# Recognition of a DUF4892 domain by a helical minibinder

The target was a DUF4892 domain-containing protein from Halieaceae.

Target sequence: MELLARFNAYPHAVIVNQSDASVVDYEIGLGAMQKVRGAWRFKTSERLNGRLVRYTWQITDGFSSSEVLAELEAAVKGGQLLFSCEGRSCGQGVQWANRVFGERVLYGRDDLQRYRVYAPAEGDEYRLVLFSSARTADRQYLHAELLEIKP

Starting binder: DVVARAQRRIRRRLDDAGGNLPARSRRGYASFLFLLRAAMRISGNRFTEEEEREYRELMRRLQQ

All structures and binding effects described here were predicted by computation, not measured.

## The target's helix and sheet

The first round paired R9->I in binder helix 1 with S31->E in helix 2, which hurt predicted binding. R9 had formed a salt bridge with target E71, while S31 had nestled against target Y55 and W57, hydrogen-bonding to the latter. The variant could not be placed reliably. A larger, charged residue may have fitted poorly against those aromatic rings.

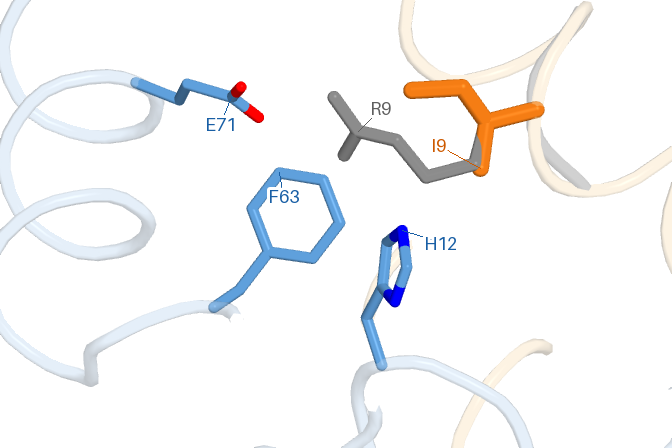
R9->I near target H12, F63 and E71, overlaid on the earlier pose, with the old side chain gray, the new one orange and target residues blue. Dashes in these pictures mark polar contacts in a single prediction; a bond that most other predictions lack is treated as absent in the text.

With R27->A and I42->D in helix 2, the template remained by far the better predicted binder. R27 had only grazed target I15 and Q18, but I42 had rested on target Y126 and L128. No dependable pose emerged, plausibly because burying a carboxylate there would cost it its water.

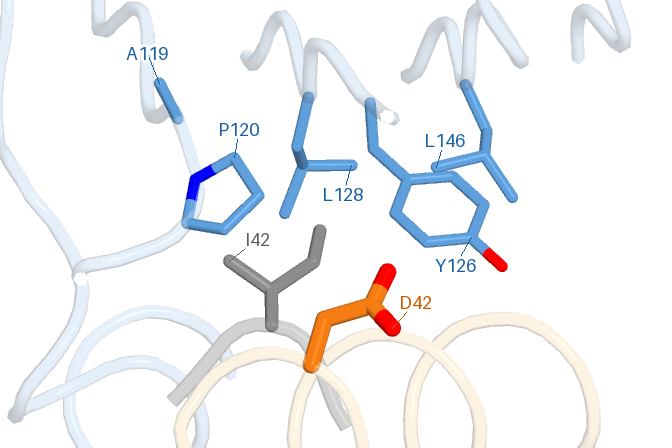
R27->A's companion change, I42->D, overlaid on the earlier pose near target A119, P120, Y126, L128 and L146.

R24->Y with Y29->W was predicted to reduce affinity. Binder R24 had lain along target V14 and I15, hydrogen-bonding to the I15 backbone, and Y29 had brushed the target's P11–A13 stretch. The new pose was uncertain, so neither aromatic replacement could be singled out.

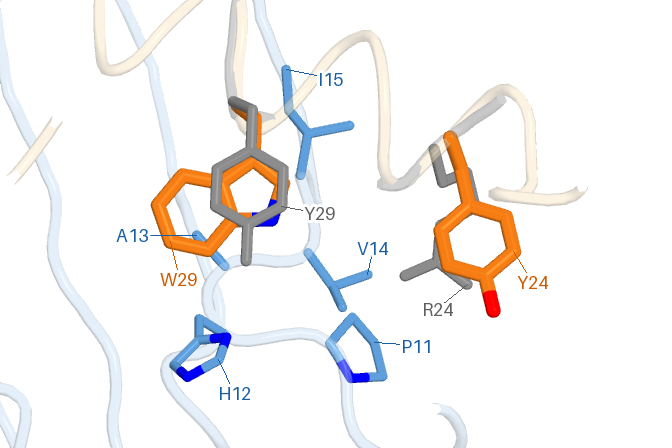
R24->Y and Y29->W beside target P11 through I15.

Modelled engagement stayed about the same with R9->M and L35->F, and the template was kept. Methionine traded the salt bridge to target E71 for packing against target N8, A9 and Y10. Binder L35 had touched target W57, L72 and A144; phenylalanine left L72 and spread across the sheet toward Y55, L128 and L146. The salt bridge therefore seemed replaceable.

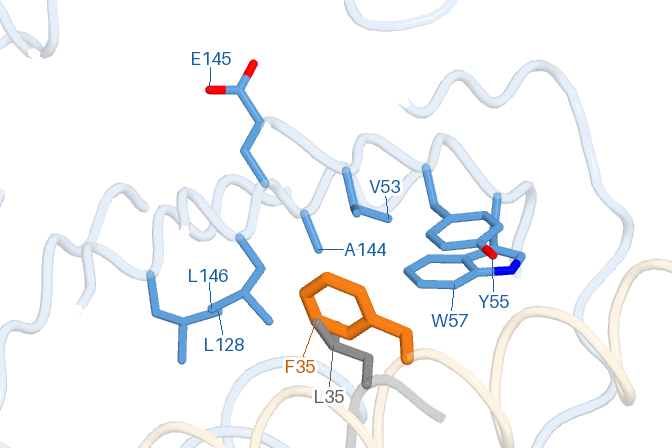
L35->F among target V53, Y55, W57, L128, A144 and L146.

## The surface around target A75

The next change, M40->V in helix 2, greatly helped predicted binding and entered the template. Methionine had pressed against target A75, which valine hardly reached. Binder A39 now settled on target A75 and V76, and I42 also met V76, although some polar contacts elsewhere were lost. The shorter side chain probably let its neighbors sit closer.

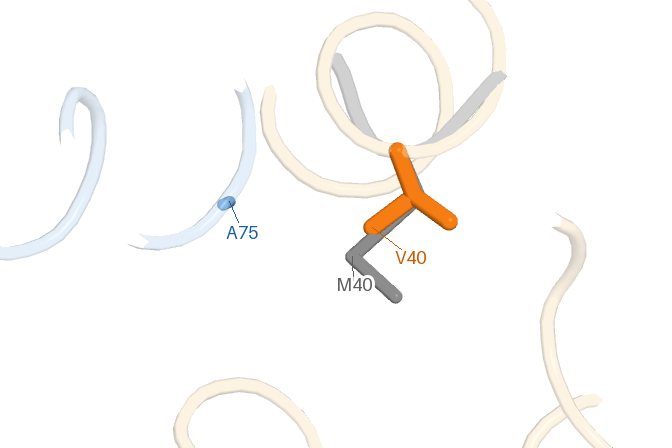
M40->V beside target A75.

The template far outperformed the R27->M and A39->V variant in predicted binding. R27 had been lying against target I15, and A39 against target A75 and V76. No trustworthy pose was found, perhaps because the snug site at binder position 39 had no room for a branch.

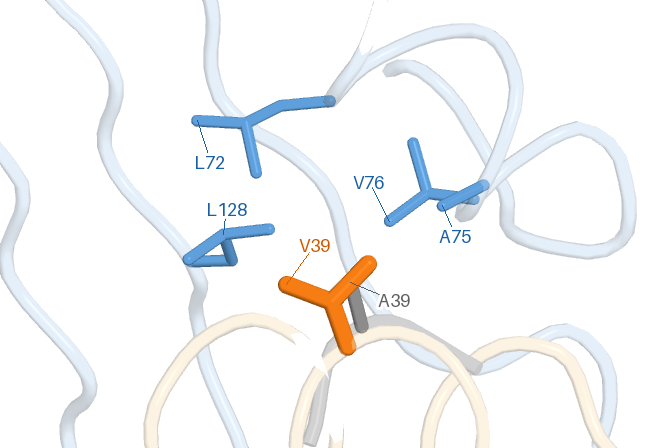
A39->V facing target L72, A75, V76 and L128.

L36->V alone was predicted to reduce affinity sharply. Both side chains merely skimmed target L72 and A75. Elsewhere, binder I42 gained a backbone hydrogen bond with target A121, while S43 lost one to target G78. These shifts did not explain so large a loss, though valine's weaker preference for helices may have contributed.

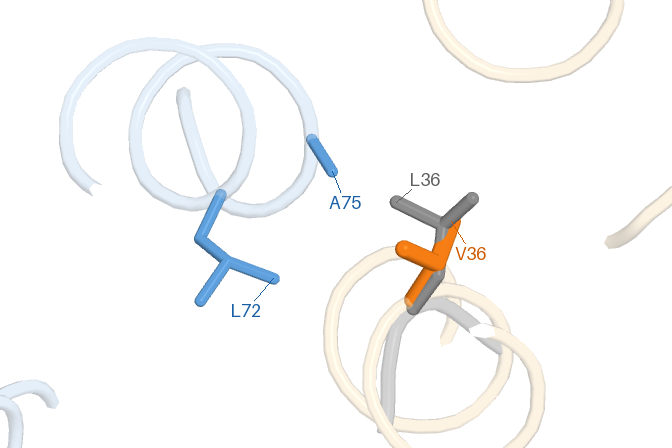
L36->V near target L72 and A75.

## The Y10 loop and the neighboring strands

Modelled engagement waned steeply with I10->H in helix 1 and A38->G in helix 2. Binder I10 had leaned on target Y10, but histidine made no lasting contact, and glycine nearly lost alanine's hold on target L146. The binder shifted, giving up the hydrogen bonds between its R24 and target I15. Each change removed a nonpolar support, and glycine may also have loosened the helix.

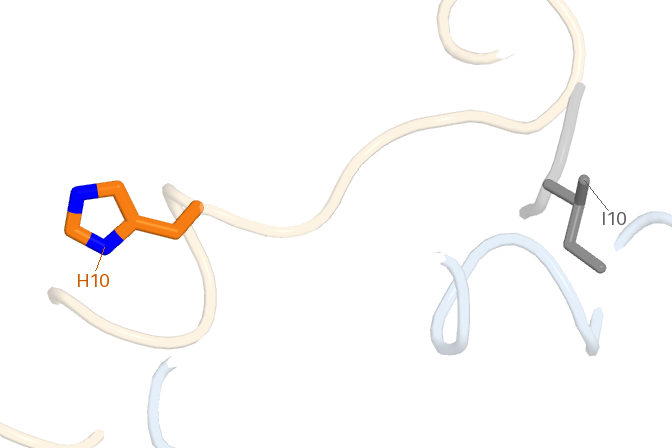
I10->H, with the earlier binder overlaid on the new pose and no target residue near enough to draw.

Combining F32->Q and F34->Y badly hurt predicted binding. Binder F32 had covered target V68 and L72, and F34 had met target Y55 and L146. Both replacements brought polar groups to largely nonpolar contacts, a likely reason why no convincing pose remained.

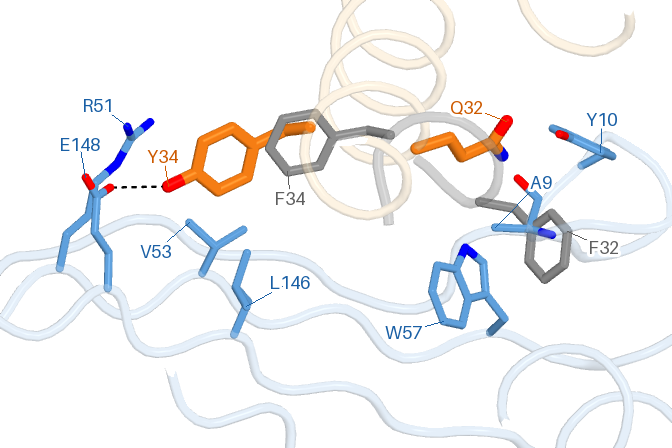
F32->Q and F34->Y with surrounding target residues, including Y10, V53, W57 and L146.

A6->G with R24->S left the template well ahead in computed binding. Binder A6 had a faint contact with target Y10, which glycine lost. Serine scarcely reached target V14 and I15 and lacked R24's hydrogen bonds to the I15 backbone. Losing that attachment to the strand, or adding a flexible glycine to helix 1, could have been responsible.

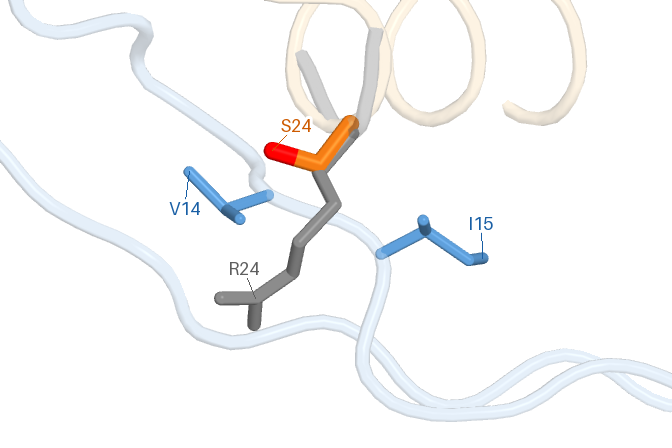
R24->S beside target V14 and I15.

S25->H with L35->I was predicted to enhance affinity, and both joined the template. Binder S25 had hydrogen-bonded to target H12; histidine instead lay against target V14, while binder Y29 took up a bond to H12. Isoleucine kept leucine's contacts with target W57, L72 and A144 and exchanged L128 for Y55. Binder F32 also reached W57, suggesting a closer fit around that ring, though neither change was tested alone.

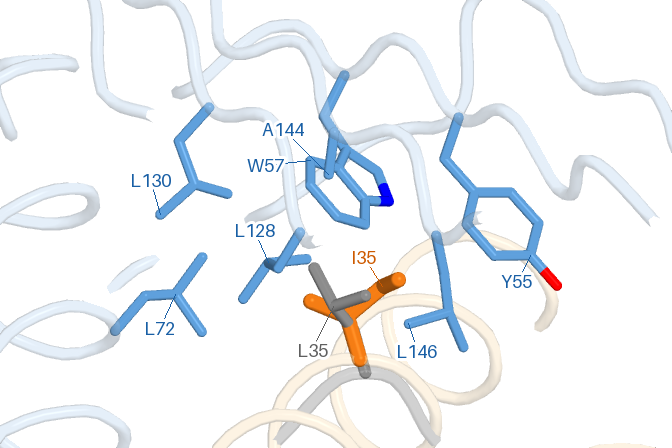
L35->I among target Y55, W57, L72, L128, L130, A144 and L146.

## The inner face of helix 2

Modelled engagement fell with I35->M and L36->E. Methionine extended along the target's sheet to V53 and L146 but left L72. Glutamate still touched target L72, as leucine had, yet brought its negative charge close to target E71. The pose shifted and binder R24 lost its main-chain bond with target I15, possibly as a result of that repulsion.

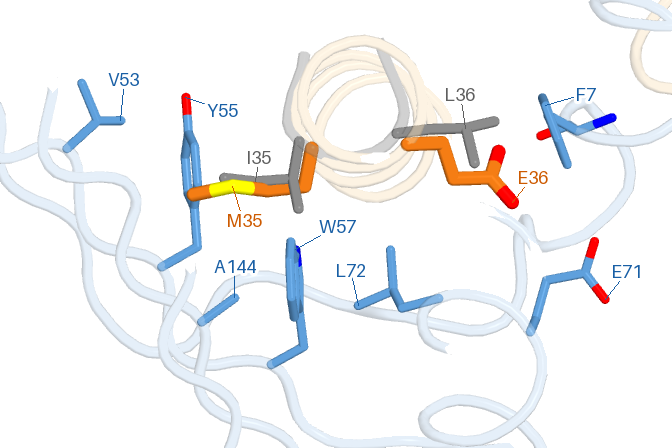
I35->M and L36->E near target F7, V53, Y55, W57, E71, L72 and A144.

Against A39->N and S43->W, the template held a wide predicted lead. Binder A39 had fitted against target A75 and V76, and S43 against target V76 and G78. The variant had no reliable pose, suggesting that these close approaches could not accommodate the added bulk.

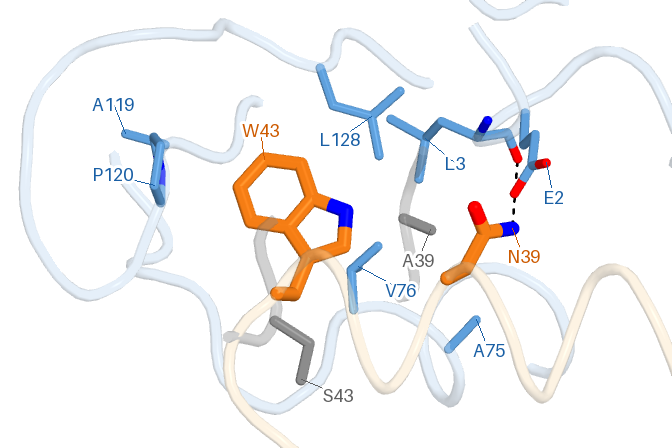
A39->N and S43->W with nearby target residues, including A75, V76, A119, P120 and L128.

A39->L with S43->L was predicted to reduce affinity severely, again leaving the pose unresolved. Leucine should have suited target V76 chemically, so size seemed the likelier problem. Every enlargement of binder A39 had fared poorly, although always alongside another change.

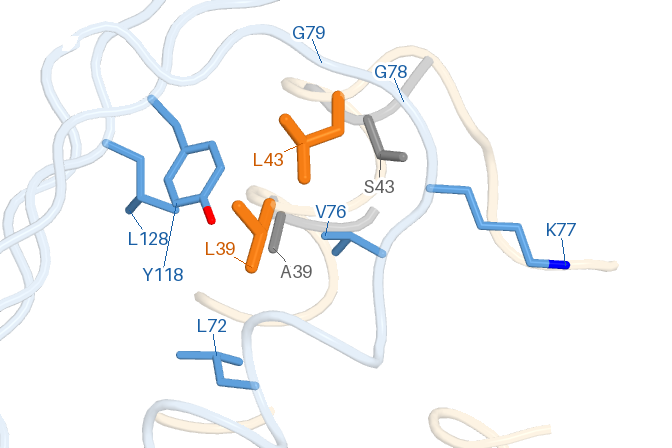
A39->L and S43->L near target L72, V76 through G79, Y118 and L128.

## The rim at target Y10, H12 and I15

Modelled engagement dropped markedly with Y29->F and A38->L. Phenylalanine still touched target H12 but lacked the hydroxyl to hydrogen-bond with it. Leucine, like alanine, met target L146, while binder F34 lost that contact and I35 lost target A144. Either the missing bond or crowding at the sheet might have accounted for the decline.

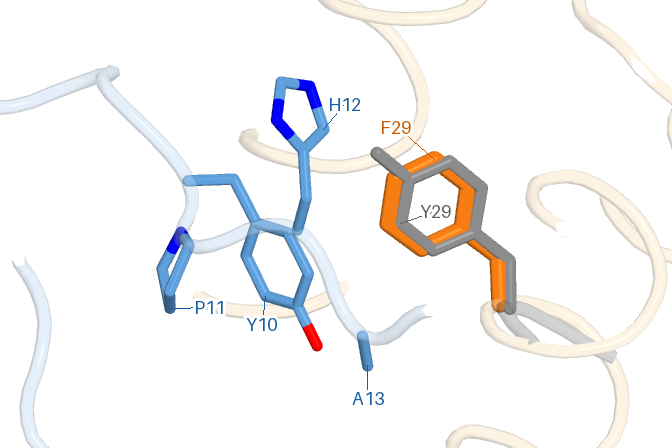
Y29->F beside target Y10, P11, H12 and A13.

Introducing A6->I and R27->Q helped predicted binding, and both were carried forward. Binder A6 had made no persistent contact, whereas isoleucine reached target Y10 and E71. Glutamine preserved arginine's packing against target I15. Binder R13 and R24 regained hydrogen bonds to the target backbone, while R9 lost its salt bridge with target E71. Better filling beside target Y10 was a plausible cause, though the changes were not separated.

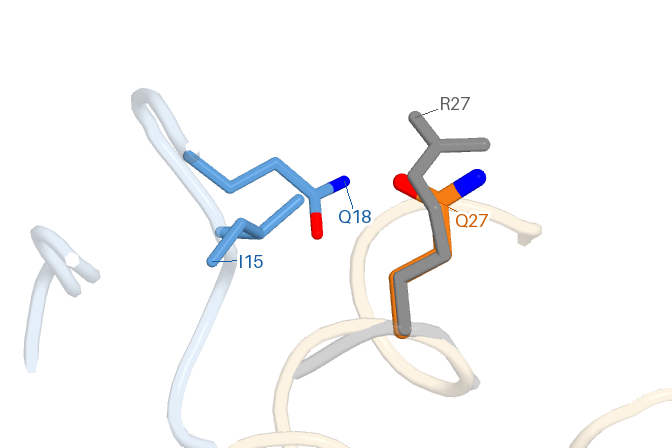
R27->Q beside target I15 and Q18.

## The assembled interface

The best design carried A6->I, S25->H, R27->Q, L35->I and M40->V. It had a confidently modelled interface and was predicted to bind far better than the starting design.

Final binder: DVVARIQRRIRRRLDDAGGNLPARHRQGYASFLFILRAAVRISGNRFTEEEEREYRELMRRLQQ

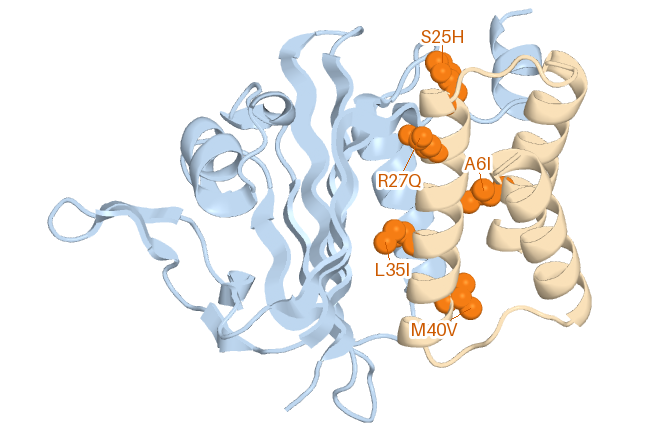
The final complex, with the target pale blue, the binder pale orange and side chains that differ from the start as orange spheres.

The predictions favored a nonpolar face on helix 2. Binder F32, I35 and L36 covered the target's W57, V68 and L72 region, F34 met target Y55 and L146, and I42 lay among target V76, Y126 and L128. Between them, small side chains seemed to permit close approach: G28 and S31 at target W57, A38 at target L146, and A39 and S43 at target V76. Valine at binder position 40, in place of methionine, gave the clearest gain from one change.

At the rim, the favored design set binder I6 and I10 against target Y10. It also kept hydrogen bonds from binder R13 and Y29 to target H12 and from binder R24 to the target's I15 backbone, along with salt bridges from binder R5 and R13 to target E71 and D61, respectively.

The predictions disfavored valine at binder position 36. On the weaker evidence of paired changes, they also argued against acidic residues at positions 31, 36 and 42, more polar ones at 32 and 34, added bulk at 38, 39 and 43, new glycines in the helices, and replacing R24 or Y29.